A tryptophan on one of the target's helices is the landmark of this site, which also takes in a beta strand, a helical tyrosine and a loop rich in glycine and aspartate. The target is a bacterial DUF4387 domain-containing protein, and the binder is an 85-residue minibinder. All structures and binding outcomes here are computed, with nothing measured at the bench.

Target sequence: MAKLWQVTKLIRSKNSGPFELTFDIIFKERAVYEKVRDAKLINAEWFGKTYRMKPGLVAIINYDAATAIKITIPRPVISGDIDDGDVFGGQQYGPLVDLEVPA

Starting binder: GKKYRVDVDRTLLPEGNKIGALIVEVFVKDEDGNIIEFEETLFPDEETGLLSKTMTRENEYFTVTVTVTMDANDPSSLKITVTIN

Backbone model:
Amino acid sequence: MAKLWQVTKLIRSKNSGPFELTFDIIFKERAVYEKVRDAKLINAEWFGKTYRMKPGLVAIINYDAATAIKITIPRPVISGDIDDGDVFGGQQYGPLVDLEVPA
Amino acid sequence: GKKYRVDVDRTLLPEGNKIGALIVEVFVKDEDGNIIEFEETLFPDEETGLLSKTMTRENEYFTVTVTVTMDANDPSSLKITVTIN
């Protein structure tokens, strides 16, 4: 078993306009990509629980030629003063990078 | 207090058994439409494996300070703090 970040070339979280947050994951090796894809280790239920939204709002696209997975979710809305950067999207990045996967 | 749209995009680039680089892209827009936007590529210290960086940008209307800390061996430790004055 390995952590997701250890088997990837790149993990990115990016705001796609004001209302969406996108994660990009590019794997080092096709065999690992296929295991993660086929086992659905990265899935709508996991994202829904982690980001507290309905799984139906989670879009997951597999790019087989690039050995990559793209996930798009609605951007979490956080109220309050912006004196502390912990209140905006991407702060929950840690659960994704530490997800256990077959290596 | 004042309202801002704050977007912080982050890209982890693993290298070997640790994070080799982190790309941080920052976009801040105030209520009047004034923008501060920048990108930095950050490298953990080769000896300690620790990343610690403070970045400041300003315009006539506001100042953005971004503090980034991370242990290259534990990317879930990444913390980005944005302060706007």
């Amino acid at each position: 078993m390995a952590k997701l970040w250890q088997v990837t070339k790149l993990i990115r979280s990016k705001n796609s306009g004001p209302f969406e947050l996108t994660f990009d994951i590019i794997f080092k090796e096709r065999a690992v990509y296929e295991k993660v894809r086929d086992a659905k280790l990265i899935n709508a239920e996991w994202f829904g629980k982690t980001y507290r939204m309905k799984p139906g709002l989670v879009a997951i696209i597999n790019y087989d030629a690039a050995t990559a997975i793209k996930i798009t979710i609605p951007r979490p809305v956080i109220s309050g003063d912006i004196d502390d950067g912990d209140v905006f999207g991407g702060q929950q990045y840690g659960p994704l990078v530490d997800l256990e996967v077959p290596a | 207090g004042k309202k801002y749209r704050v977007d912080v995009d982050r890209t982890l680039l693993p290298e070997g058994n640790k994070i080799g680089a982190l790309i941080v892209e920052v976009f801040v827009k105030d209520e009047d439409g004034n923008i501060i936007e920048f990108e930095e590529t950050l490298f953990p210290d080769e000896e300690t494996g620790l990343l610690s960086k403070t970045m400041t940008r300003e315009n006539e209307y506001f100042t953005v300070t971004v503090t980034v800390t991370m242990d290259a061996n534990d990317p879930s430790s990444l913390k980005i703090t944005v302060t706007i004055n």

The binder's first strand pairs with the target's strand, its Arg10 and Leu12 making backbone hydrogen bonds to target Ser13 and Ile11. Binder Pro14, Ile19 and Pro75 gather around the tryptophan, Trp5, while the binder's sixth strand runs beside the target loop around Gly85. Each mutant is built on and compared with the parent sequence, meaning the best design so far.

## Mutant 1: P75F+L78A+I84R

Binder loop residues Pro75 and Leu78 rest on target Trp5 and Tyr93, and Ile84 in strand 6 lies against target Ile82. Predicted affinity falls sharply, and the model cannot place the binder reliably. Three hydrophobic contacts change at once, through added bulk, lost bulk and a new charge, so any could be responsible.

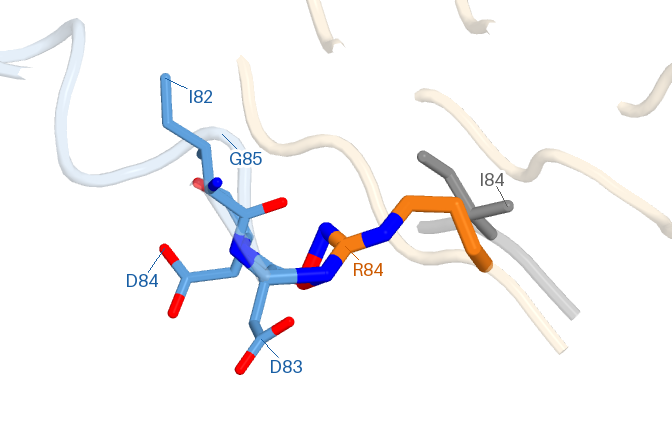
I84R near target Ile82, Asp83, Asp84 and Gly85, with the old side chain gray, the new one orange and target residues blue. In every panel, a dashed line is a polar contact in that particular model; the text counts only contacts that most of the models share.

## Mutant 2: I80R

Ile80, in binder strand 6, only grazes target Gly85 and Asp86. The mutant comes out ahead in the prediction and becomes the parent sequence. The arginine forms a salt bridge with target Asp86 and a hydrogen bond to the Gly85 backbone, so a long cationic side chain seems to suit this acidic loop.

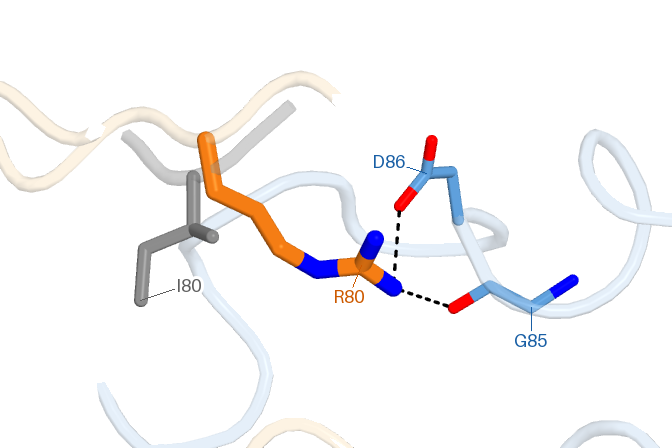
I80R beside target Gly85 and Asp86.

## Mutant 3: D7S+D9E+L22I

In binder strand 1, Asp7 pairs with target Arg75 and touches Asn15, while Asp9 pairs with target Lys14 and hydrogen-bonds to Asn15. Binder Leu22, in strand 2, brushes target Tyr93. By the model, this mutant is far less likely to bind, and its placement is uncertain. Serine gives up a charge and glutamate adds length, which may upset a closely fitted polar network.

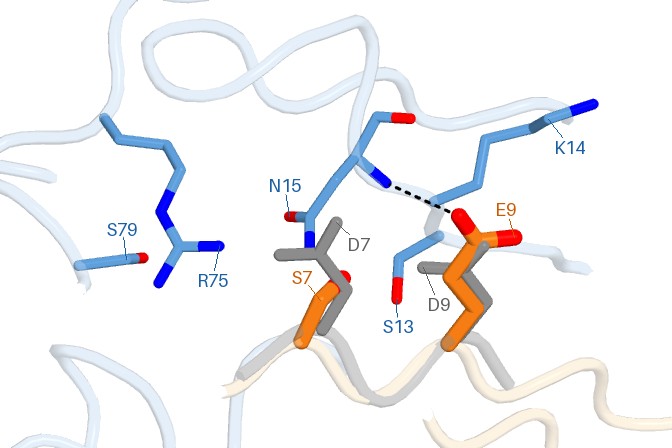
D9E and D7S with target Lys14, Asn15 and Arg75.

## Mutant 4: D9T+L12N+T83I

Binder Asp9 engages target Lys14 and Asn15, and binder Leu12 leans on target Tyr93. Thr83, in strand 6, skims target Ile82. The mutant badly underperforms in silico, with no dependable bound structure. Losing either the aspartate's salt bridge or the leucine's nonpolar contact is a plausible cause.

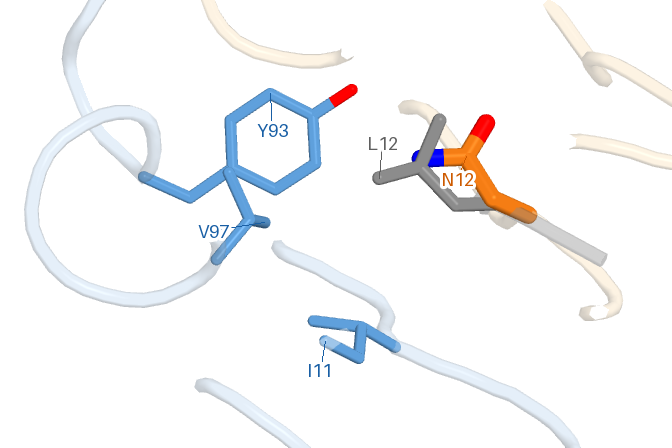
L12N overlaid on the parent's pose, with target Ile11, Tyr93 and Val97.

## Mutant 5: N73P

Asn73 sits in a binder loop, in marginal contact with target Trp5. The modelled interaction gets much weaker. Pro73 has no consistent target contact, and nearby binder Ser76 stops packing against target Gly94. Proline restricts the backbone and lacks an amide hydrogen, so it probably distorts the loop that presents its neighbours.

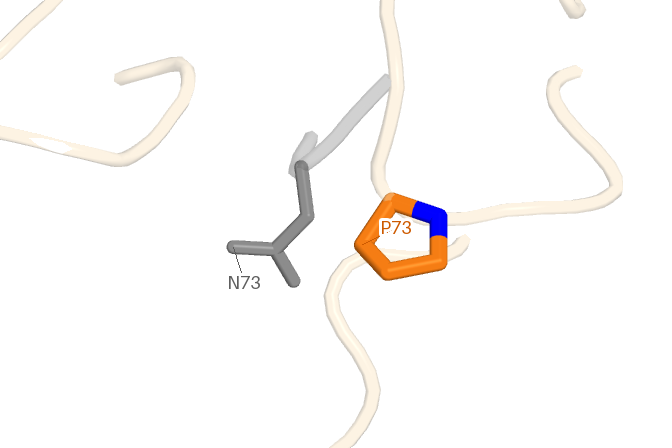
N73P, with no target residue near enough to draw.

## Mutant 6: L78Y

In the current parent sequence, loop residue Leu78 lightly touches target Gly90 and Tyr93. Predicted affinity is essentially unchanged, and leucine stays. The tyrosine settles against target Gly90, suggesting there is room for a ring here but little to gain from it.

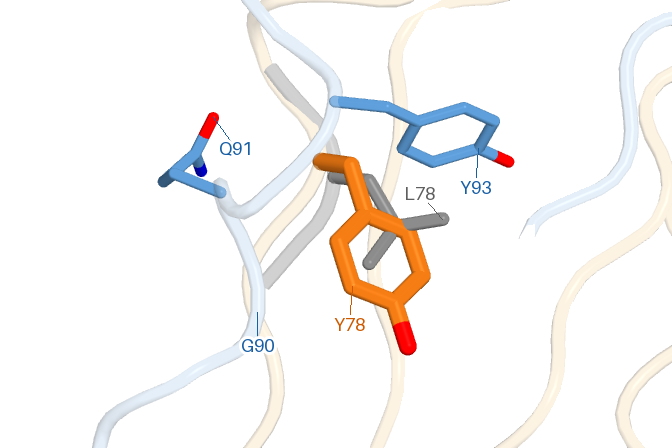
L78Y with target Gly90, Gln91 and Tyr93.

## Mutant 7: R10Q+L12N+I84V

Binder Arg10 and Leu12 both lie on target Tyr93, and binder Ile84 meets target Ile82. This combination comes out far behind in the prediction. The backbone pairing survives, Gln10 still contacts Tyr93, and binder Glu25 gains a salt bridge to target Lys14. However, Asn12 loses the tyrosine and Val84 hardly reaches Ile82, so reduced hydrophobic packing is the likely cost.

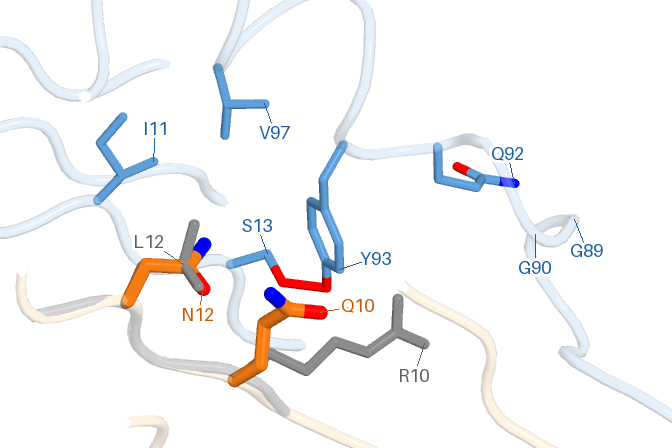
R10Q and L12N with target Ile11, Ser13 and Tyr93.

## Mutant 8: L12F+I19L+I84V

Binder Leu12, Ile19 (strand 2) and Ile84 contact target Tyr93, Trp5 and Ile82, respectively. Predicted affinity drops steeply, and no convincing complex emerges. Every replacement is still hydrophobic, which suggests that size or branching matters at one or more of these positions.

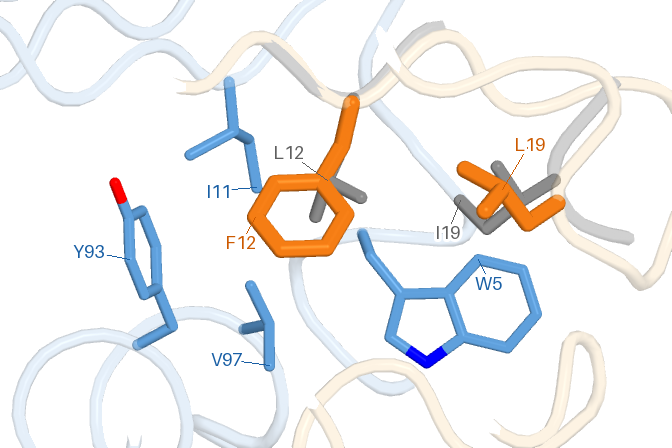
L12F and I19L with target Trp5, Ile11, Tyr93 and Val97.

## Mutant 9: Y4F+R10K+P75L

Binder loop residue Tyr4 brushes target Ser79 and Gly80, while binder Arg10 and Pro75 sit against target Tyr93 and Trp5. The model rates binding as much less likely and finds no reliable arrangement. Removing the proline might loosen its loop, although the two more conservative substitutions cannot be cleared.

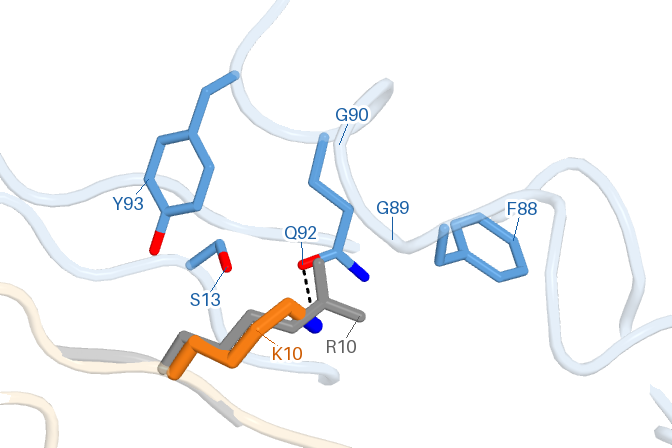
R10K with target Ser13, Gly89, Gln92 and Tyr93.

## Mutant 10: K2F+K18R+S76M

Binder Lys2 and Lys18 make glancing contacts with target Asp81 and Trp5. Loop residue Ser76 fits against target Gly94 and hydrogen-bonds to Asp98. In silico, the mutant underperforms by a wide margin, leaving its contacts unresolved. Methionine is larger than serine and lacks its hydroxyl, making S76M a reasonable suspect.

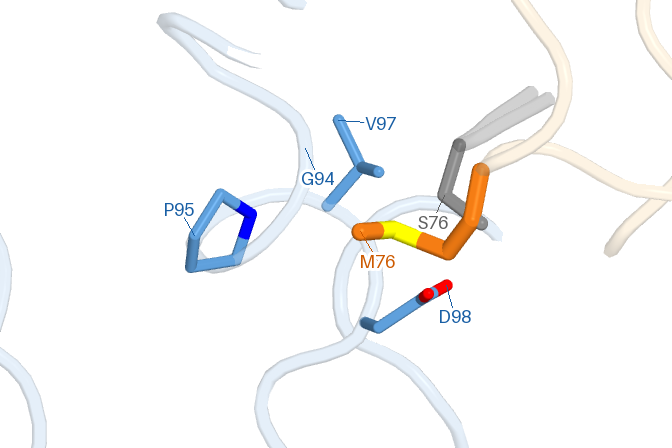
S76M overlaid on the parent's pose, with target Gly94, Pro95, Val97 and Asp98.

## Mutant 11: Y4I+K18F+P75D

Binder Tyr4 skims target Ser79 and Gly80. Target Trp5 is touched lightly by binder Lys18 and more fully by Pro75. The modelled interaction weakens greatly, with no trustworthy binding geometry. Aspartate would be a poor match for the indole face and might be repelled by target Asp98, though its effect is not isolated.

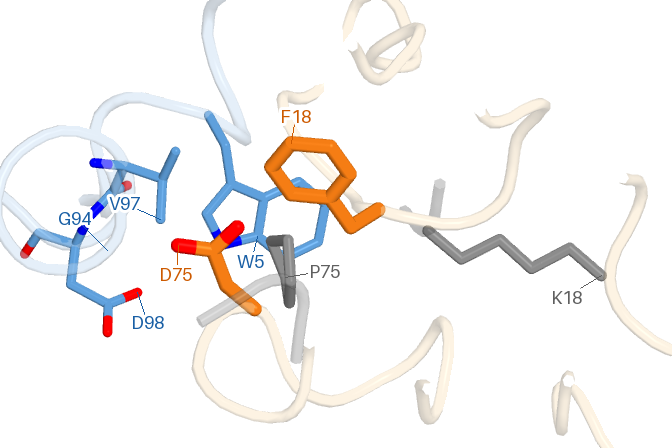
P75D and K18F overlaid on the parent's pose, with target Trp5, Val97 and Asp98.

## Mutant 12: K3S+P14K+I19R

Binder Lys3 just reaches target Gly80. Pro14, in strand 1, nestles against target Trp5 and Lys9, and binder Ile19 shares the tryptophan. The prediction puts this mutant far behind and cannot settle where it sits. Two long cationic side chains may disrupt the nonpolar cover over Trp5, especially with the target's Lys9 close by.

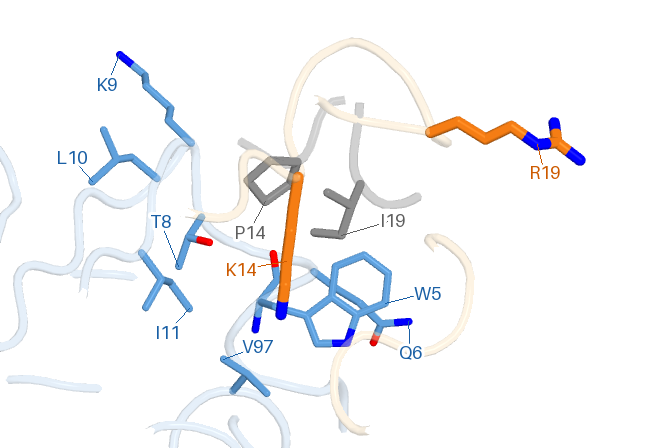
P14K and I19R overlaid on the parent's pose, with target Trp5, Thr8 and Lys9.

## Mutant 13: L13I+I84M

Leu13, in binder strand 1, packs against target Leu10, as binder Ile84 does against target Ile82. Predicted affinity falls. Ile13 leaves Leu10 and only grazes target Lys9, while Met84 holds no steady contact. Both patches appear to depend on side-chain shape as well as hydrophobicity.

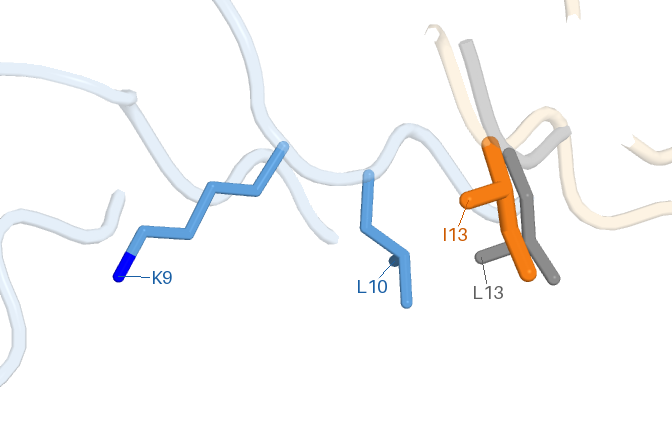
L13I beside target Lys9 and Leu10.

## Mutant 14: R10F+L12Y

Binder Arg10 and Leu12 project from the same face of their strand onto target Tyr93. The mutant is less likely to bind, by the model. Both positions keep their backbone bonds and their contact with Tyr93, and Tyr12 adds packing against target Ile11 and Val97. These contacts do not explain the decline.

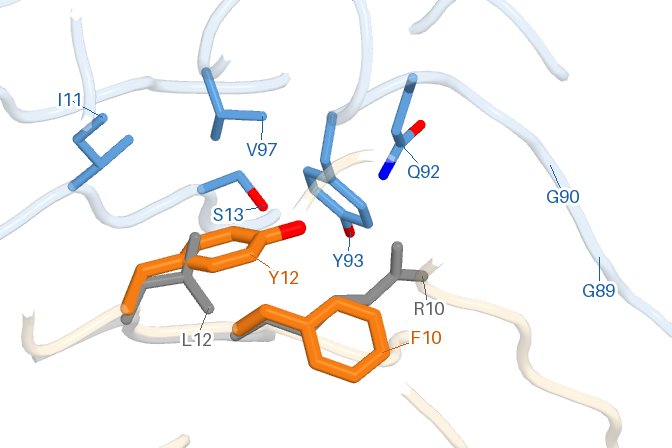
R10F and L12Y with target Ile11, Ser13, Tyr93 and Val97.

## Mutant 15: I19L+L22Q

In binder strand 2, Ile19 rests on target Trp5 and Leu22 is at the edge of target Tyr93. The modelled interaction becomes far weaker, and the binder's position is ill-defined. Trading a beta-branched residue for leucine and a nonpolar one for glutamine could disturb the binder's own sheet as well as the interface.

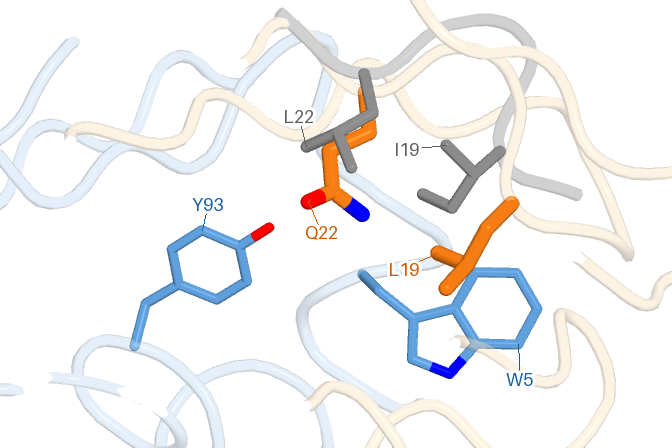
I19L and L22Q with target Trp5 and Tyr93.

## Mutant 16: R10L+N73K

Binder Arg10 pairs through its backbone with target Ser13 and lies on Tyr93, while binder Asn73 brushes target Trp5. The mutant outperforms the parent sequence in silico, and both substitutions join I80R. Leu10 and Lys73 keep the same contacts, and binder Pro75 gains a backbone hydrogen bond to target Tyr93. Leucine may fit the ring better, or lysine may shift the loop, but the credit cannot be divided.

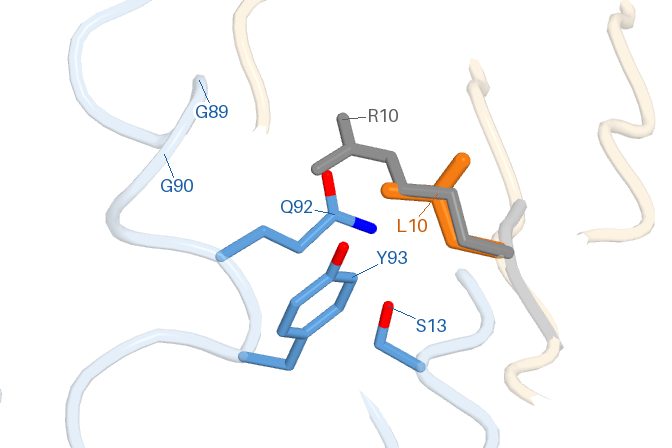
R10L with target Ser13, Gln92 and Tyr93.

## Mutant 17: Y4H+K79E+R80I

Binder Tyr4 lightly touches target Ser79. In strand 6, Lys79 has no consistent target partner, while Arg80 pairs with target Asp86 and now hydrogen-bonds to Gln92. Predicted affinity rises, and all three substitutions are kept, returning position 80 to isoleucine.

His4 forms a backbone hydrogen bond with target Gly80, Glu79 still has no steady contact, and Ile80 only skims target Val87. Elsewhere, binder Lys3 packs against target Asp81, the binder's Val6 backbone bonds to target Ser79, and binder Glu25 forms a salt bridge with target Arg12. These gains may outweigh the lost arginine contacts, though no single substitution can be credited.

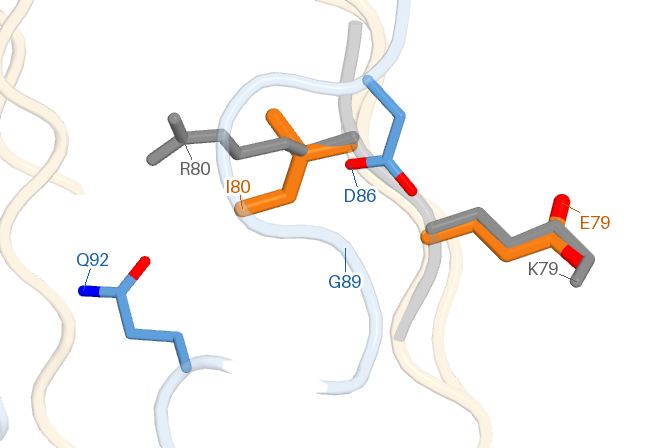
R80I and K79E with target Asp86, Gly89 and Gln92.

## The final design and what the target favors

Mutant 17 is the best design overall. It differs from the start by Y4H+R10L+N73K+K79E, comes out far ahead of it in the prediction, and has a confidently modelled interface.

Final binder: GKKHRVDVDLTLLPEGNKIGALIVEVFVKDEDGNIIEFEETLFPDEETGLLSKTMTRENEYFTVTVTVTMDAKDPSSLEITVTIN

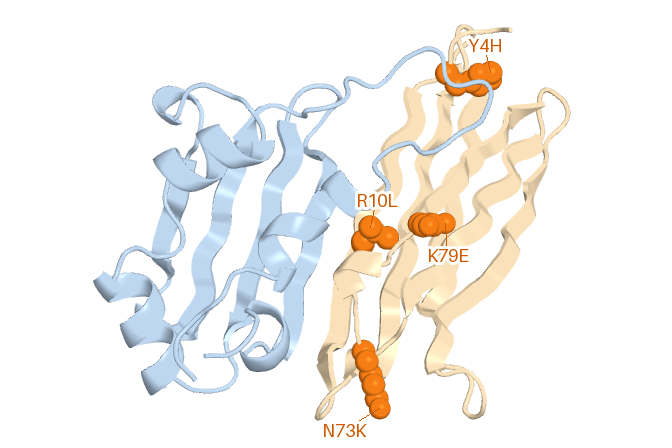
The final complex, with the target pale blue, the binder pale orange and side chains that differ from the start as orange spheres.

The predictions favor an interface built on backbone pairing: binder positions 10 and 12 with target Ser13 and Ile11, and binder positions 4 and 82 with target Gly80 and Gly85. Around that, they favor closely fitted nonpolar side chains. Binder leucines 10, 12 and 78 cover target Tyr93, and binder Pro14, Ile19 and Pro75 surround target Trp5. Binder Leu13 meets target Leu10, while binder Val6 covers target Ile82 and Val87.

The favored polar partners are short acids at binder positions 7 and 9, facing target Arg75, Lys14 and Asn15, a glutamate at 25 for target Arg12, and a small hydroxyl at 76 for target Asp98. There is some latitude: binder position 78 accepts tyrosine, and arginine at 80 helps on its own but is absent from the best design.

The predictions argue most directly against proline at binder position 73. On evidence from combined substitutions, they also discourage charges at 14, 19 and 75, asparagine or aromatic rings at 12, and changes to the aspartates at 7 and 9. Even mild hydrophobic swaps at 13, 19 and 84 deserve caution, since every mutant carrying one falls behind in the model.